# Mutations in a nanobody directed at a TetR/AcrR family ligand-binding domain

The surface covered by the binder consisted mainly of helices and a connecting loop in the C-terminal half of the target, a TetR/AcrR family transcriptional regulator C-terminal ligand-binding domain-containing protein from Actinomycetes. The binder was a 117-residue nanobody (VHH). All structures and changes in binding were computed, not measured.

Target sequence: MNADAAPSPRPRRGRRRDESKDVAALEAALKLLATEGLAGFSMDRVAAAAGISKVTMYTRWPSKTELIGAALNHLQVDHVPAPTGNVRDDLVAHLEAMRVQYEESGGMGIVGNCLADEPSSGELLAIVRRSTLLPRRAHFAQVLHAGIGRGELSPDLDVERATSMLVGQLYADHLAGLEVCPGWAEAVVDGALAGLAPRA

Starting nanobody: QVQLQESGGGLVQAGGSLRLSCAASGSIDSFDLNGWYRQAPGKQRELVAVIYLDVPLSADSVKGRFTISRDNAKNTVYLQMDSLRPEDTAVYYCNALISKGSNQQYWGQGTQVTVSS

Residues were numbered sequentially along each chain, without an antibody numbering scheme. Each variant was made from the best design so far and compared with it.

## 1. Y52R/S58H

Both mutations lay in CDR2. The starting nanobody could not be placed reliably on the target, so the contacts of Y52 and S58 were unknown. Were the binder to take on Y52R/S58H, the predicted result would be weaker binding. The variant also lacked a dependable pose, leaving no contacts to explain the decline.

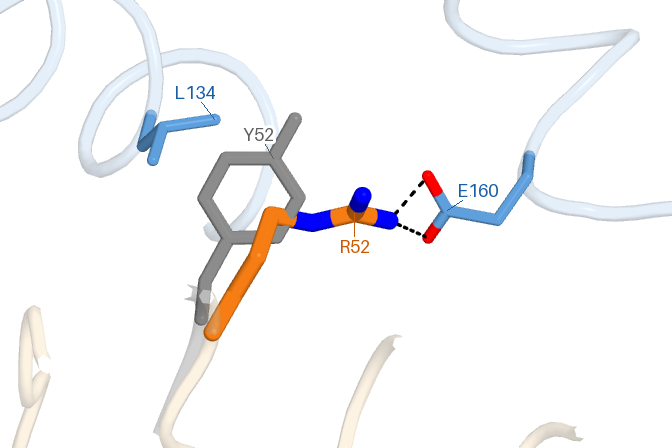
Y52R near target L134 and E160, with the old binder laid onto the new pose, the old side chain gray, the new one orange and target residues blue. Each close-up shows one of several predicted models, with close polar atoms joined by dashes; the discussion ignores those that don't recur across predictions.

## 2. Y52I/A59F

CDR2 residues Y52 and A59, neither with known contacts, received more hydrophobic side chains. In the predictions, Y52I/A59F seemed to hurt binding. Placement stayed uncertain, so no structural cause could be assigned, and the starting design was kept.

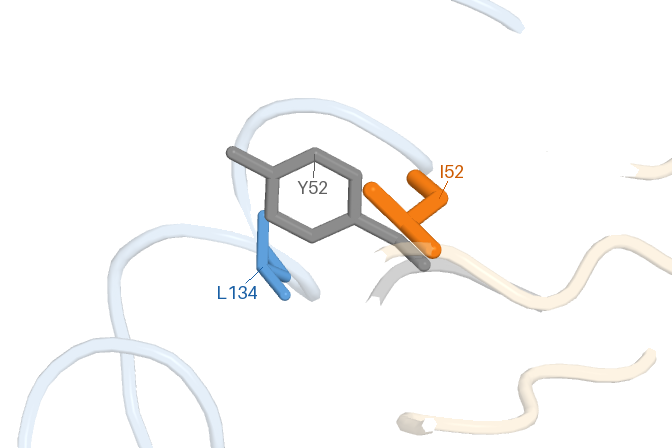
Y52I near target L134, with the old binder superposed on the new pose.

## 3. L53Y

L53 in CDR2, likewise without assignable contacts, became tyrosine. Predicted affinity after L53Y stood far above that of the starting design, and the mutation was carried forward. The binder now adopted a defined pose in which Y53 hydrogen-bonded to target E160. Tyrosine probably suited this spot because it offers both a broad ring and a hydroxyl where nonpolar and charged target residues lie close together.

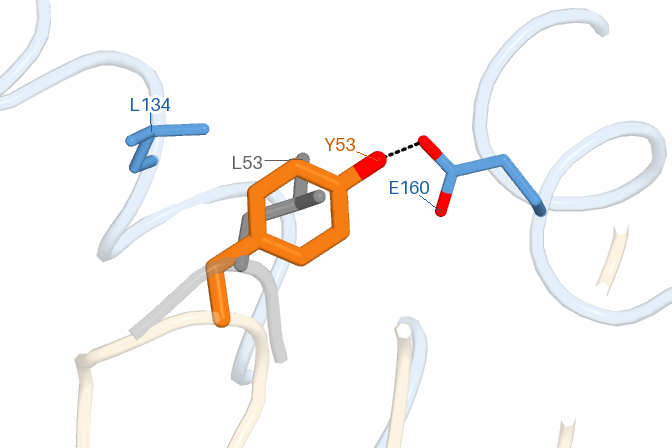
L53Y with target L134 and E160.

## 4. V55K/S58Y

In CDR2, V55 had rested against target L134, P135 and A138, and the backbone of S58 had hydrogen-bonded to target Q142. If V55K/S58Y were made, binding would be expected to suffer severely. No reliable pose remained. A charged lysine is a poor match for that nonpolar patch, although the bulk of Y58 may also have contributed.

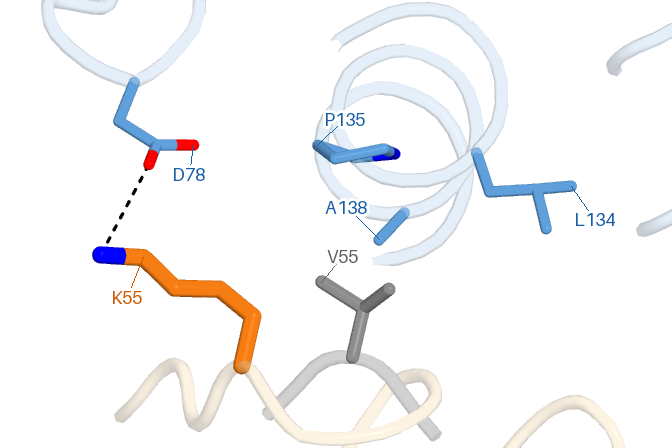
V55K with target D78, L134, P135 and A138.

## 5. S58G/A59Y

This CDR2 pair removed the side chain of S58, whose backbone bonded to target Q142, and enlarged A59, which only grazed that glutamine. Modelled binding under S58G/A59Y was greatly impaired.

The binder shifted, leaving G58 in marginal contact with target D78 and Y59 with target H139 and Q142. Framework Y37 lost target G149, and framework L47 lost target Q142 and H145. Binder L97 and S99 gained contacts with target H145 and V159, respectively, but binder D32 approached the similarly charged target E160. A more flexible backbone or the added ring may have displaced the framework.

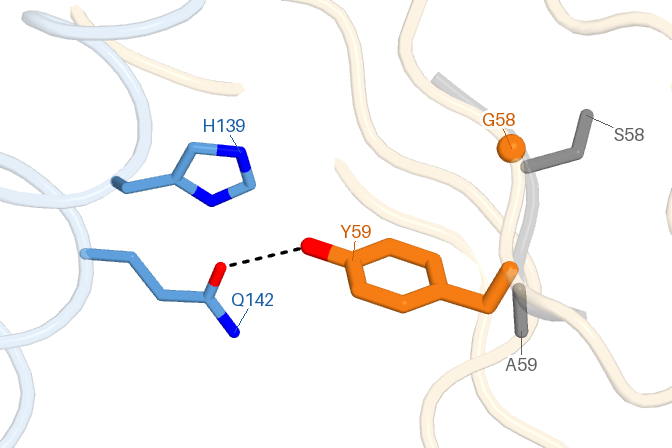
S58G/A59Y with target H139 and Q142, the old binder superposed on the new pose.

## 6. V55F/Q105N

V55 in CDR2 had covered target L134, P135 and A138, while Q105 in CDR3 had leaned on target P155. All told, the V55F/Q105N variant was predicted to bind more strongly, and it became the best design so far. F55 lay against target R130, L134 and P135, and N105 kept the P155 contact while adding a hydrogen bond to that residue's backbone. The larger nonpolar side chain, the shorter amide or both could have supplied the gain.

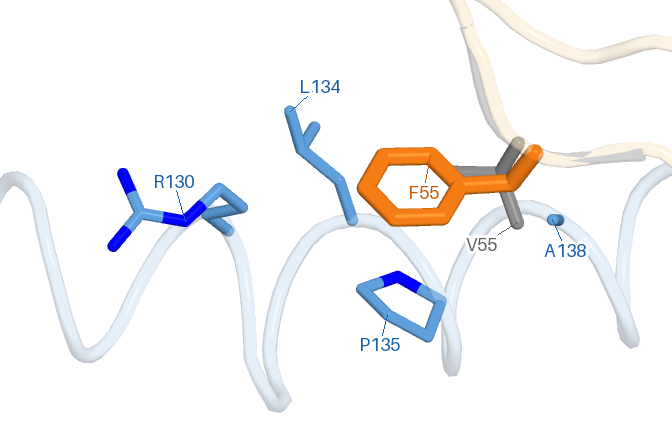
V55F with target R130, L134, P135 and A138.

## 7. Y52F/S58V

Y52 in CDR2 had hydrogen-bonded to target R137 and E160 and lain against both, as well as A138 and A141. S58 had made its backbone bond to target Q142. Were the binder to acquire Y52F/S58V, the computed result would be a large loss of binding. The variant could not be placed with confidence. Phenylalanine lacks the hydrogen-bonding hydroxyl, and a branched valine might distort the backbone at 58, but the two effects were not separated.

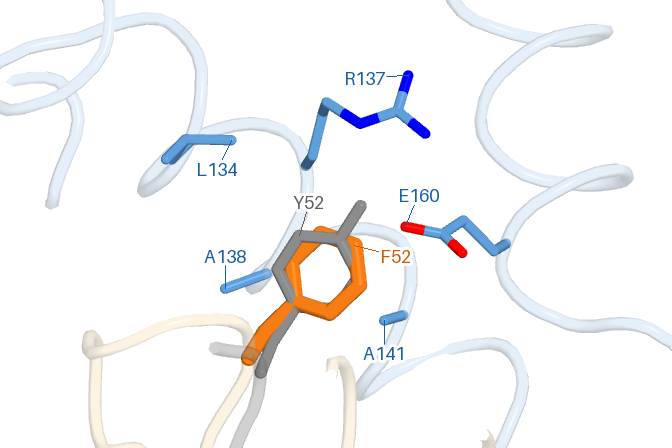
Y52F with target L134, R137, A138, A141 and E160.

## 8. Y53L/N103Y

Y53 in CDR2, which had bonded to target E160, reverted to leucine, and N103 in CDR3, which had touched target D158, became tyrosine. Y53L/N103Y appeared to hurt predicted binding badly. The pose became uncertain, as in every earlier design carrying L53. This implicated the reversion, without excluding a cost from Y103.

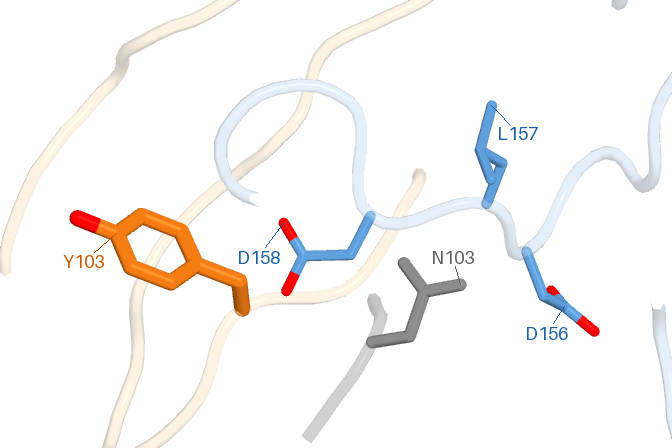
N103Y with target D156, L157 and D158, the variant superposed on the earlier design's pose.

## 9. N103A

N103, the CDR3 residue lying against target D158, was trimmed to alanine. Computed affinity after N103A stood about level with that of the best design so far, which was retained. A103 still touched D158, suggesting that the amide had added little.

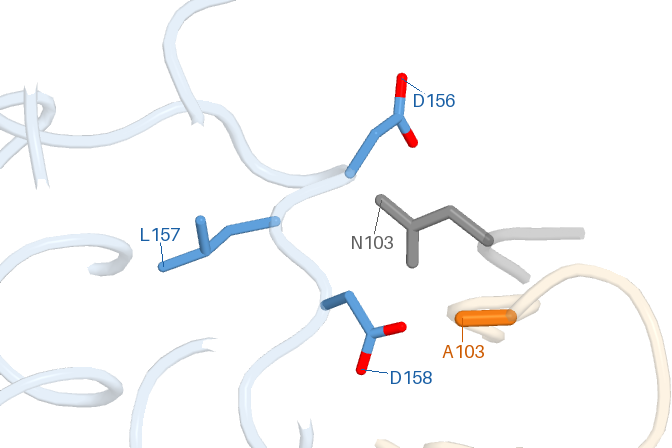
N103A with target D156, L157 and D158.

## 10. P56G/N103A

The same truncation beside target D158 was combined with replacement of P56, a CDR2 residue without persistent target contact. If P56G/N103A were made, binding would be expected to stay essentially unchanged, and neither mutation was kept. G56 formed no lasting contact, and A103 still met D158. The hydrogen bond from binder Y53 to target E160 disappeared, so that bond alone probably did not account for the value of Y53.

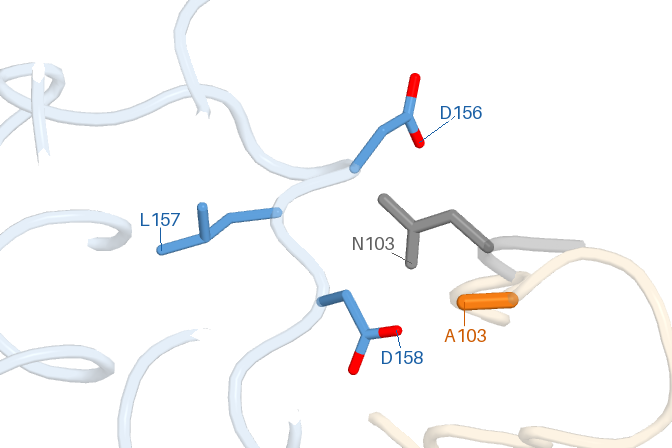
N103A in the double variant, with target D156, L157 and D158.

## 11. L57P/L97Y

L57 in CDR2 had lain across target A138, H139 and Q142, and L97 in CDR3 had touched target V159. Predicted binding under L57P/L97Y was strongly impaired. P57 kept the same partners, whereas Y97 met target D158 instead of V159. These modest contact changes did not explain so large a loss. Proline may have strained CDR2, or tyrosine may have fitted poorly at 97.

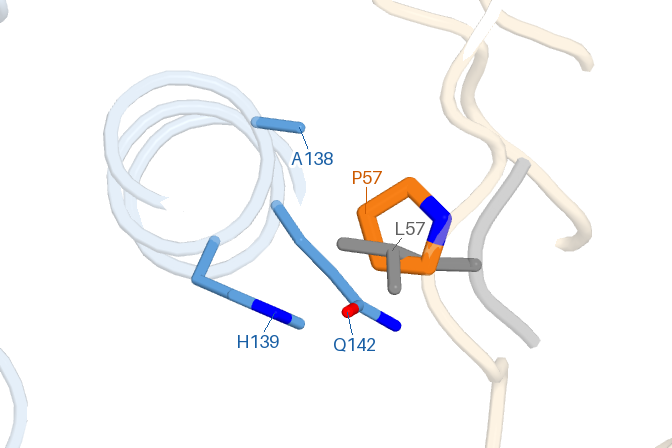
L57P with target A138, H139 and Q142.

## 12. G35H/Y52W

G35 in CDR1 had made no stable contact, while Y52 in CDR2 had bonded to target R137 and E160 and covered A138 and A141. Overall, the G35H/Y52W variant was computed to bind far more weakly. No trustworthy pose emerged. Both mutations added bulk, and tryptophan also removed the tyrosine hydroxyl, so crowding and lost hydrogen bonds were both plausible causes.

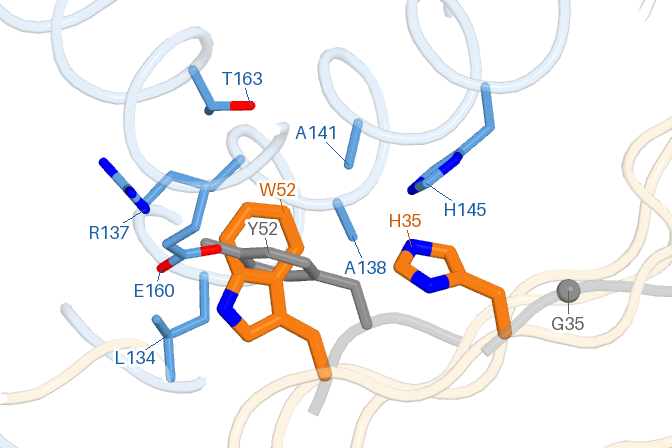
G35H/Y52W with target residues including R137, A138, A141, H145 and E160.

## 13. L33D/Q104R

L33 in CDR1 had contacted target A141, H145 and V159, and Q104 in CDR3 had lacked a steady partner. Were the binder to take on L33D/Q104R, the predicted result would be a large improvement in binding. Both mutations were carried forward.

D33 lay against target H145 and hydrogen-bonded to it. R104 formed a salt bridge with target D158, although it also approached the positive target R161. Binder Y37, Q44 and L97 gained contacts with target I148, R150 and D158, respectively. The new polar pairings may have seated the binder more closely, but neither mutation was tested alone.

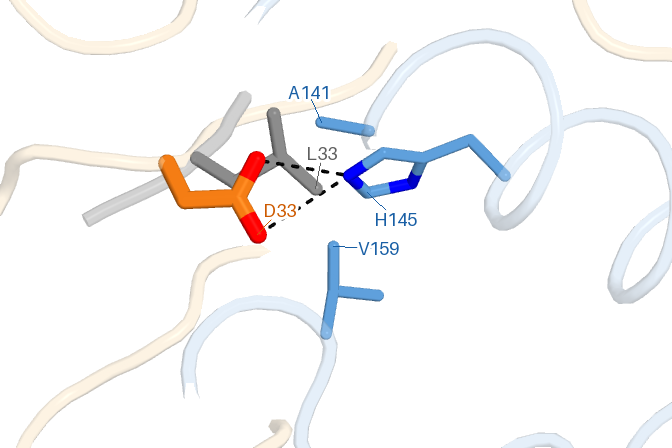
L33D with target A141, H145 and V159.

## 14. N95W

N95 in CDR3, which had only brushed target H145, became tryptophan. In the model, N95W seemed to damage binding severely. W95 pressed against H145 and binder N103 gained contact with target D158, but binder D33 lost both its hydrogen bond and its packing with H145, and binder Y37 lost target I148. The large ring probably displaced better interactions around the histidine.

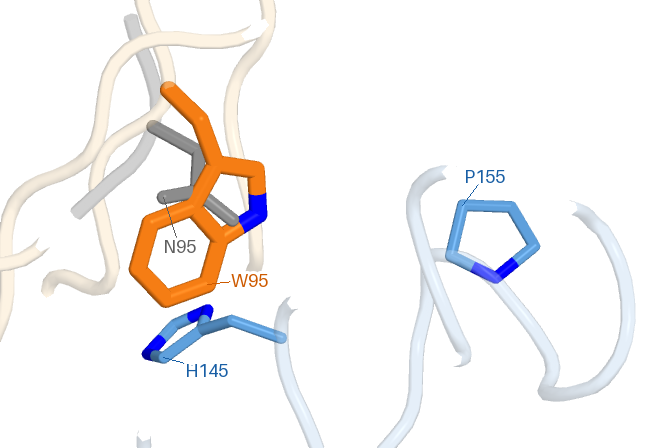
N95W with target H145 and P155.

## 15. F55I/R104Y

F55 in CDR2 had covered target R130, L134 and P135, and R104 in CDR3 had paired with target D158 near R161. Expected affinity after F55I/R104Y stood roughly level with that of the best design so far, which remained in place.

I55 contacted target L134, P135 and A138. Y104 had no consistent partner, but binder N103 now touched and hydrogen-bonded to target D158. The salt bridge thus appeared dispensable here, perhaps because N103 compensated and repulsion from target R161 was relieved.

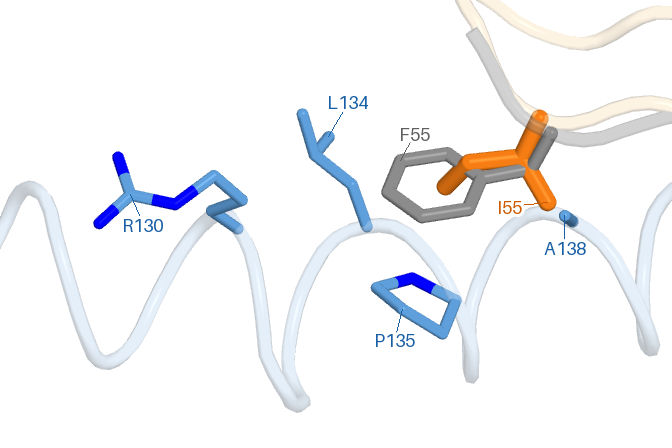
F55I with target R130, L134, P135 and A138.

## 16. G35E/R104S

G35 in CDR1 had lightly touched target H145, and R104 in CDR3 had formed the salt bridge with target D158. Computed binding under G35E/R104S was heavily impaired. E35 lay against H145 and hydrogen-bonded to it, while S104 made no lasting contact. Binder Y37 lost its packing with target H145 and I148, and binder N105 lost target D156. Because the salt bridge had been spared without cost in variant 15, crowding by E35 was the likelier cause, though this was not isolated.

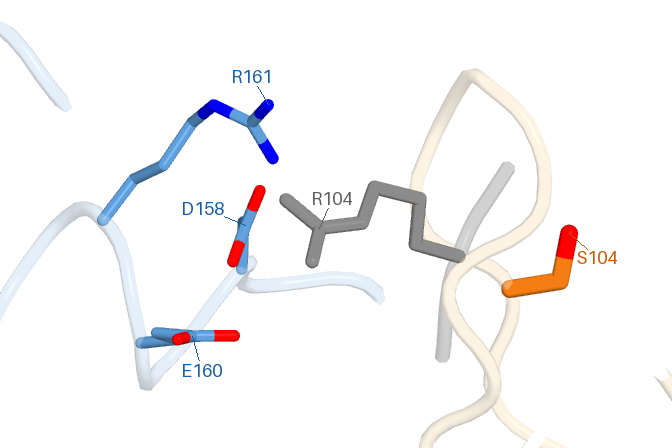
R104S with target D158, E160 and R161.

## The best design and the target's preferences

The best design was variant 13, which carried L33D/L53Y/V55F/Q104R/Q105N. It had a confidently modelled interface and was predicted to bind far better than the start.

Final nanobody: QVQLQESGGGLVQAGGSLRLSCAASGSIDSFDDNGWYRQAPGKQRELVAVIYYDFPLSADSVKGRFTISRDNAKNTVYLQMDSLRPEDTAVYYCNALISKGSNRNYWGQGTQVTVSS

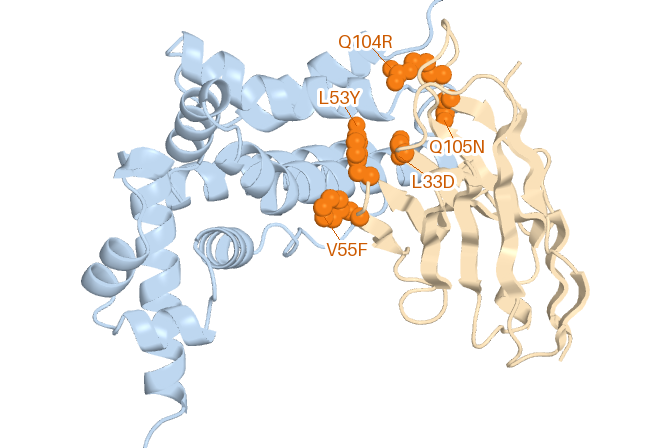
The whole final complex, with the target pale blue, the binder pale orange and side chains differing from the start as orange spheres.

In CDR2, the predictions favored tyrosine at 53, beside target L134 and E160, the only gain traced to a single mutation. They also favored designs with Y52 bonding to target R137, a nonpolar side chain at 55 over target L134 and P135, and L57 and S58 along target Q142.

Around target H145, the preferred arrangement combined a short hydrogen-bond acceptor, binder D33, with packing from binder Y37, L47 and V50. Binder Q44 and R45 extended the interface to target R150 and G149, respectively. At the target loop, binder N105 and W107 hydrogen-bonded to the backbone of P155, and binder L97 and R104 met D158.

Binder positions 56, 103 and 104 tolerated at least some substitution. The predictions disfavored tryptophan at 95 and variants that enlarged G35, put lysine at 55, replaced Y52 or S58, or combined P57 with Y97, although all but the first came from paired mutations. A new contact with target H145 did not pay off when it came with the loss of those already surrounding it.